The target was a flavodoxin-like domain-containing protein from Lapidilactobacillus. Its binding site lay along the helix near its C-terminus, the tail beyond it and a neighbouring loop.

Target sequence: MNSQIGIIYASMSGRNEQISKYLEQQFIKLGQSVDRHEISQFETEKLLDYQAFIIVSYTYHDGQIPDEALDFFDDLQTVDLTGKPYALTGSSSMKHEHFGRALDYLDQQLVHLGALRASAILKINEDADRADLARLDALCQQVIDFNQLRTQHLV

Starting minibinder, 63 residues: MSLEERLERVVEEKLREIERQYGVESYEVEEVGEEKEYVYYNLSVKTKNGQEIKKPIKIPKSQ

Predicted complex (target, then binder):
């Protein structure tokens, strides 16, 4: 039996793993079933098994996608995500000129593949502060609301 | 009704609700994609008391 929400994370310092755990706990609190996966261990086609998915990723200092996400990113090119809601978030450093650019690349590809951006990209600087946690809460609710809308039958 | 007219009606209904509770300072509607039967949008509202409210919308492609 597949969970409603899939959370896929890439983490170097542990910050993004902690964000992924926070999101998991919040979705559970809101009544959703959730799976959480490390991105290098996740088979990309399994995104189709979820009602919606969240990717939590850092960005390298030069703006590149994490090494452990390279296979996932390559495999995405062949997945038809038409109508699939998603959200993107993750922690990196504003000290580098390419703050959060990996999320922008993911977003561009997901839009190209037909996925639906359920919540604005949430770029977190270093450790999530109290305001960041509130934005993560809102992200979860926006994903849930988008999923409910998609399944709603209009007359 | 056209797609745009149907979208405008839904947006107006949602804005009226928010206006009653909080007051609307500004709003923005962004198309976020489509699938076979529907076009999807996000409505973002800035309220007069400083809140941001986000509402998804879907509009059938045909009546």
């Amino acid at each position: 039996m597949n969970s409603q929400i899939g959370i896929i994370y890439a983490s170097m310092s542990g910050r993004n793993e902690q964000i992924s755990k926070y999101l998991e706990q919040q979705f559970i609190k809101l009544g959703q079933s959730v799976d959480r996966h490390e991105i290098s261990q996740f088979e990309t086609e399994k995104l189709l098994d979820y009602q919606a998915f969240i990717i939590v990723s850092y960005t390298y200092h030069d703006g590149q996608i994490p090494d452990e996400a390279l296979d996932f990113f390559d495999d995405l090119q062949t997945v038809d995500l038409t109508g699939k809601p998603y959200a993107l978030t993750g922690s990196s450093s504003m000290k580098h000129e390419h703050f959060g650019r990996a999320l922008d690349y993911l977003d561009q590809q997901l839009v190209h593949l037909g996925a639906l951006r359920a919540s604005a990209i949430l770029k977190i600087n270093e450790d999530a502060d109290r305001a960041d946690l509130a934005r993560l809460d809102a992200l979860c609710q926006q994903v849930i609301d988008f999923n409910q809308l998609r399944t709603q039958h209009l007359v | 009704m056209s797609l745009e007219e149907r979208l405008e009606r839904v947006v107006e209904e949602k804005l009226r609700e928010i206006e009653r509770q909080y007051g609307v300072e500004s709003y923005e509607v962004e198309e976020v994609g489509e699938e076979k039967e529907y076009v999807y949008y996000n409505l973002s509202v800035k309220t007069k008391n400083g809140q941001e409210i986000k509402k998804p919308i879907k509009i059938p492609k045909s009546q």

The binder met this site with three strands. On the first, E30 formed a salt bridge with target R117, and V32 touched target F146. On the second, Y38 rested on target L154, Y40 lay against target L116, F146, L149 and R150, and N42 hydrogen-bonded to the backbone of target R117. On the third, K54, P56, K58 and P60 followed the target from Q142 out to L154.

Structures and outcomes were computed, not measured, with each effect drawn from a comparison of predicted interfaces. Every step mutated the working design, the best one so far, and was judged against it.

## Step 1: K54R/K58Y

Predicted binding, given K54R/K58Y, dropped sharply. Binder K54 had leaned on target Q142, while K58 had hydrogen-bonded to the target backbone at L149, R150 and Q152. The variant could not be placed reliably. A lysine's ammonium group can serve several carbonyls at a helix end, as a tyrosine cannot, so I suspected K58Y, although the pair did not isolate it.

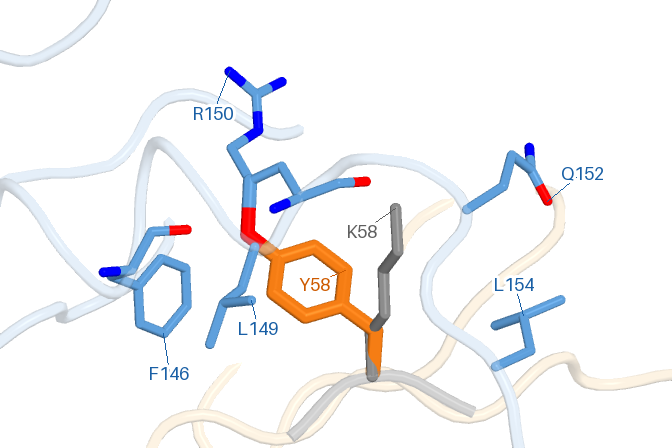
K58Y near target L149, R150 and Q152, with the old side chain gray, the new one orange and target residues blue. These views use one predicted model apiece and draw its polar contacts as dashes; the description keeps to bonds found in a majority of the models.

## Step 2: E30W/P56W

E30W/P56W was a probable impairment in the prediction, and a large one. Binder E30 had paired with target R117, and P56 had nestled against target D145, F146 and L149. With two tryptophans, no convincing complex emerged. Either the lost charge or crowding against the helix could have been responsible.

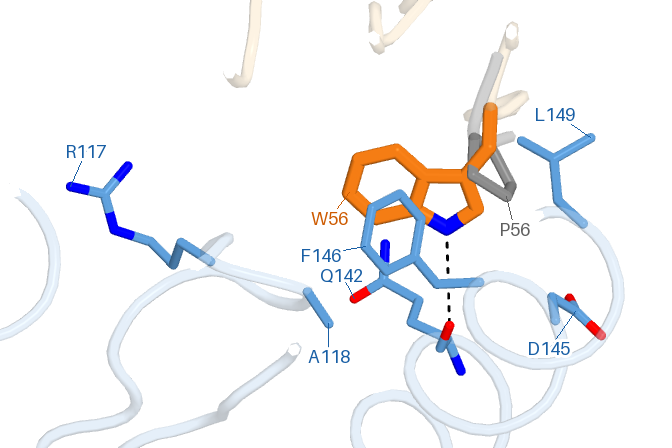
P56W beside target D145, F146 and L149.

## Step 3: E30L/P56A

The computation for E30L/P56A gave much weaker binding, again without a dependable placement. Leucine could not keep the salt bridge to target R117, and alanine offered the helix less surface than proline. Bulk alone therefore seemed unlikely to explain both this step and the last; the fit of the proline ring, the charge, or both probably mattered.

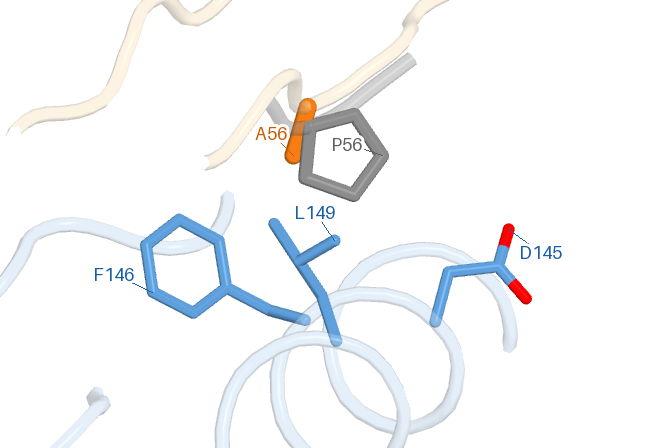
P56A, laid onto the earlier design's pose, with target D145, F146 and L149.

## Step 4: E30G/K54V

With E30G/K54V, predicted binding stayed about level, and the starting design was retained. Glycine gave up the salt bridge, valine kept the contact with target Q142, and binder N42 shifted its hydrogen bond from the backbone of target R117 to that of A118. The bridge was thus dispensable here, which pointed toward P56 in the preceding two steps, though one mutation might have been offsetting the other.

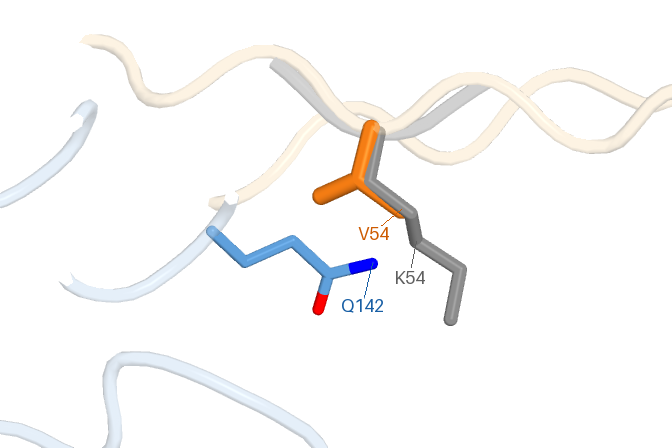
K54V next to target Q142.

## Step 5: N42L

N42L came out as a probable impairment, with a large predicted loss. The binder's asparagine had hydrogen-bonded to the backbone of target R117. Leucine is similar in size but its side chain cannot make that bond, and the variant's position on the target became uncertain. In this sequence, the polar link apparently helped seat the strand.

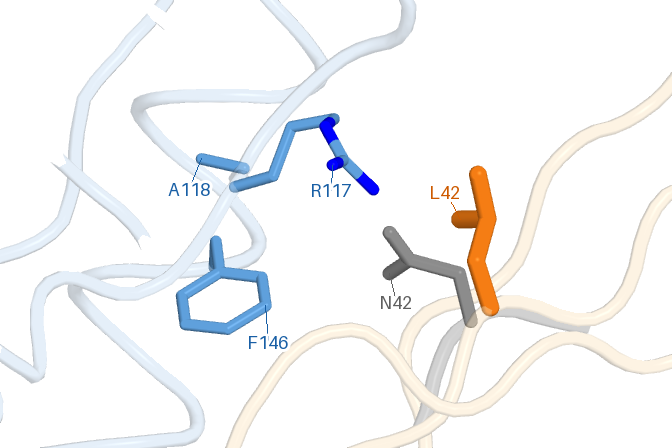
N42L among target R117, A118 and F146.

## Step 6: K54V

For K54V alone, computed binding was tighter, and this became the working design. Valine touched target Q142 as lysine had, while binder N42 added a hydrogen bond to the backbone of target A118. A short, beta-branched residue suits a strand and may have let the sheet settle closer. The comparison also suggested that E30G had cancelled this gain in step 4.

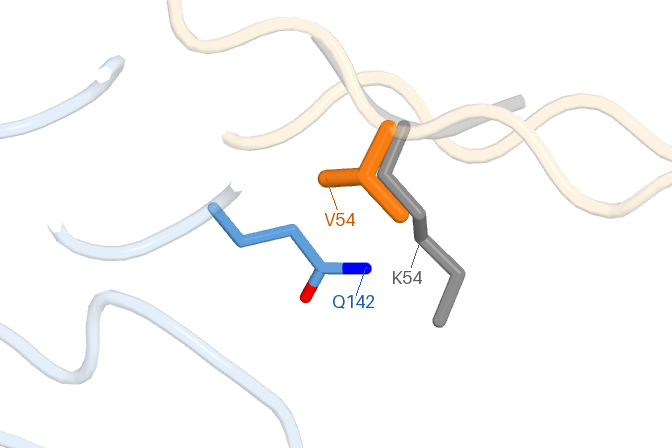
K54V against target Q142.

## Step 7: R16E

Modelled binding held roughly steady with R16E, which was not kept. Neither residue at this position on the binder's helix made lasting contact with the target, presumably why even a charge reversal mattered so little.

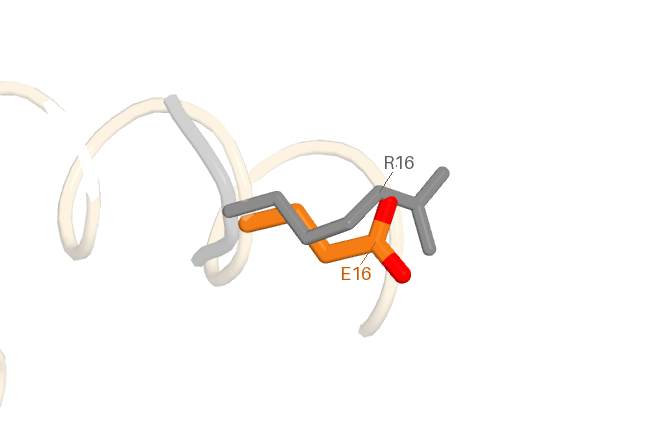
R16E, with no target residue close enough to be drawn.

## Step 8: N42L/V54T

N42L/V54T was modelled as a probable improvement, and both mutations were carried forward. Binder position 42 traded its hydrogen bonds to the backbone of target R117 and A118 for packing against A118 and S119, while still touching F146. Binder T54 stayed on target Q142, and binder E52 gained a salt bridge to target R135.

The same leucine had fared badly beside K54, so its value evidently depended on its neighbour on the adjacent strand. Threonine keeps valine's branched shape and adds a hydroxyl suited to a glutamine partner, perhaps allowing the leucine to seat. Neither mutation could be credited alone.

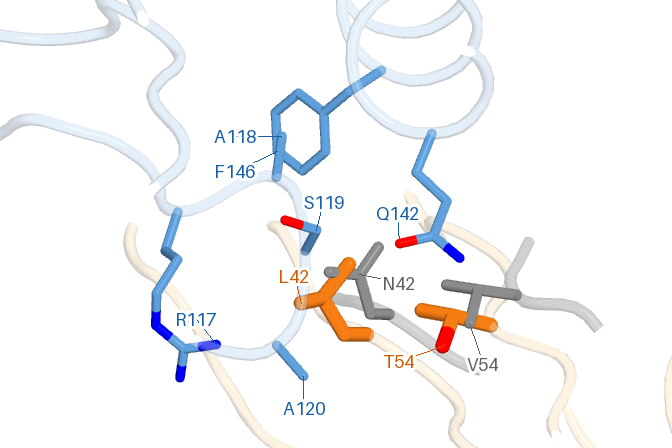
N42L/V54T with target A118, S119, Q142 and F146.

## Step 9: Y40L/T54Q

Much weaker binding was computed for Y40L/T54Q. Binder Y40 had spanned target L116, F146 and R150, and T54 had met target Q142; the variant had no trustworthy binding geometry. Leucine probably covered less of this patch than the aromatic ring, while glutamine put a long, flexible chain back at position 54. Either could have been costly.

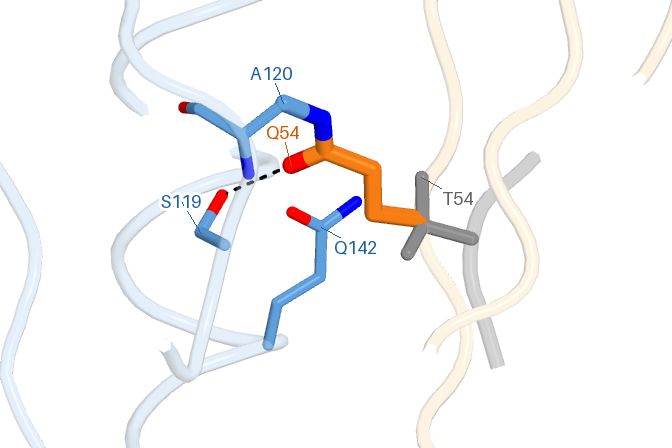
T54Q near target S119, A120 and Q142.

## Step 10: Y38F/S44H

Given Y38F/S44H, expected binding remained about the same, so the working design stood. Binder F38 rested on target L154 just as tyrosine had, suggesting that the hydroxyl was unnecessary. Binder H44 reached target A120, where serine had made no consistent contact, but the extra touch brought the pair no evident benefit.

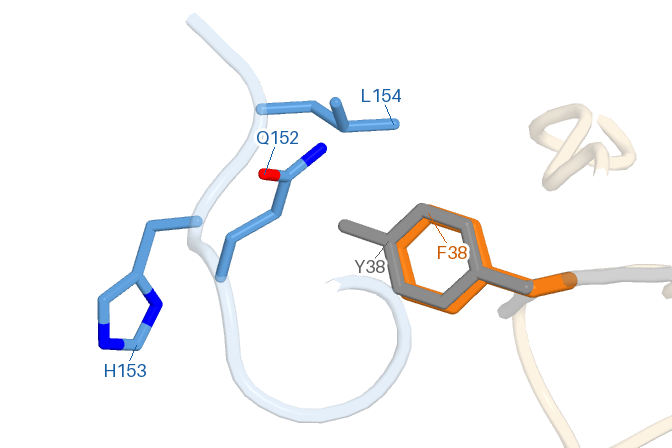
Y38F alongside target Q152, H153 and L154.

## Step 11: V32K/E52F

The prediction for V32K/E52F was a probable impairment, and a severe one. Binder V32 had touched target F146, and E52 had paired with target R135. No reliable arrangement remained afterward. One mutation brought a charge to a hydrophobic contact and the other removed the charge from a salt bridge, so both were plausible causes.

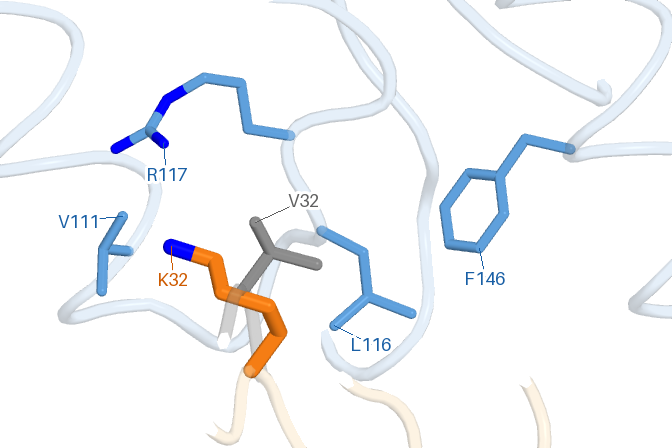
V32K near target V111, L116, R117 and F146.

## Step 12: Y38T/L42M

Computed binding for Y38T/L42M was far weaker. Binder T38 lost the ring's contact with target L154, and M42 kept target A118 but let go of S119 and F146. The bridge from binder E52 to target R135 also disappeared. The interface seemed to have loosened at both ends, though the share due to each mutation was unresolved.

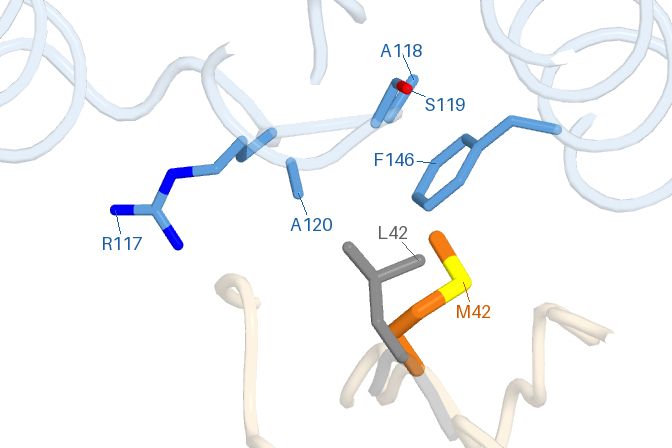
L42M beside target A118, S119 and F146.

## Step 13: E17V

Predicted binding stayed about level with E17V, and the mutation was set aside. On the binder's helix, neither glutamate nor valine engaged the target persistently, so the added hydrophobic surface apparently had no target partner.

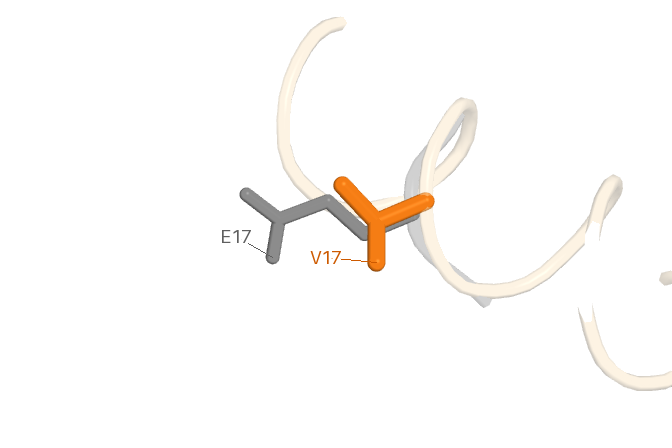
E17V, with no target residue within drawing range.

## Step 14: T54H

T54H registered as a probable impairment, with a steep fall in modelled binding. Histidine still met target Q142, but binder L42 lost target A118 and F146, and binder P56 lost target D145. A new contact between binder V32 and target R117 did not compensate. I inferred that the larger ring had shifted the sheet, which fitted the poor showing of L42 whenever position 54 held lysine or glutamine.

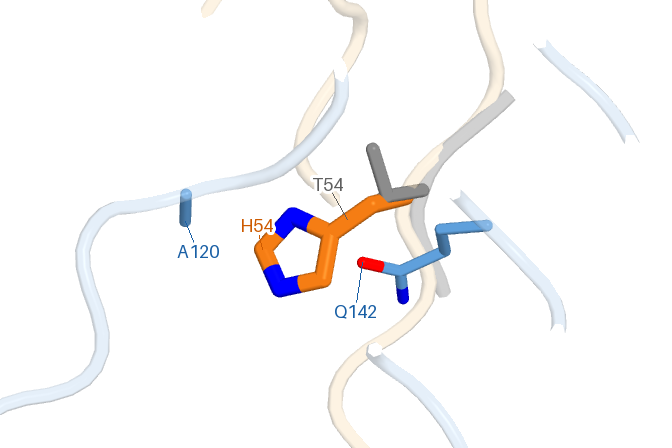
T54H with target A120 and Q142.

## Step 15: V32Y/K58N

For V32Y/K58N, the computation returned much weaker binding and no well-defined complex. Asparagine was probably too short to replace the hydrogen bonds of binder K58 or its packing along target L149 and L154. Tyrosine may also have crowded the spot where valine had met target F146. As in step 1, the lysine's role was not isolated.

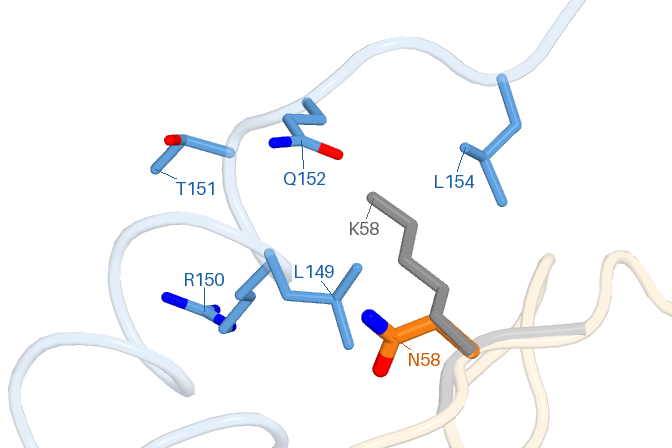
K58N, laid onto the earlier design's pose, with target L149, R150, Q152 and L154.

## Step 16: E4P

With E4P, expected binding barely moved, and the mutation was not adopted. Position 4 had no sustained target contact before or after. Proline often breaks helices but is tolerated in their first turn, which may have applied this near the binder's N-terminus.

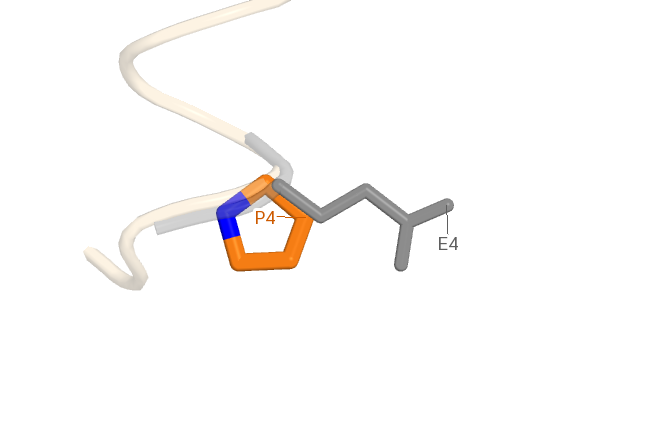
E4P, with no target residue near enough to show.

## What the target wants from a binder

The best design came from step 8 and differed from the start by N42L/K54T, having passed through K54V. Its predicted binding was far better than the starting design's, and its interface was modelled with confidence.

Final sequence: MSLEERLERVVEEKLREIERQYGVESYEVEEVGEEKEYVYYLLSVKTKNGQEITKPIKIPKSQ

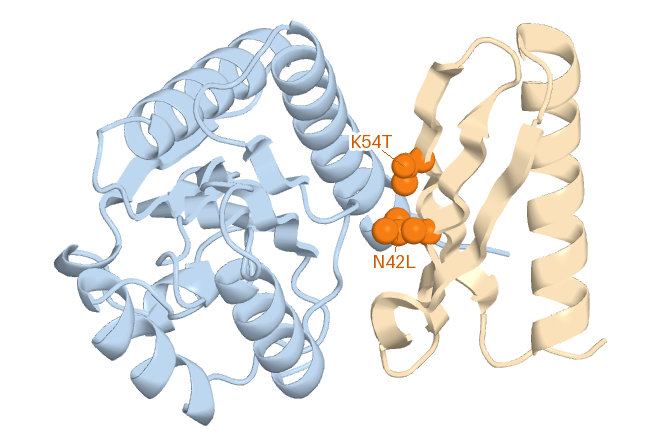
The whole final complex, with the target pale blue, the binder pale orange and side chains that differ from the start as orange spheres.

The predictions favored a sheet with a fitted hydrophobic face over target F146 and L149: compact V32 and P56, aromatic Y40, and L42 against the adjoining loop. Binder K58 bonded to the target backbone at the helix end, while P60 and an aromatic ring at 38 covered target L154. Around the edge, binder E30, E35 and E52 paired with target R117, R150 and R135, respectively. Much of this rested on paired mutations, and E35 and P60 were never varied.

The clearest preference was for a small, beta-branched residue at binder position 54, with leucine at 42 favored only alongside threonine there. Mutations on the binder's helix made little difference. The predictions argued against long or bulky residues at 54, charge or bulk at 32, losing the rings at 38 or 40, and replacing P56 or K58.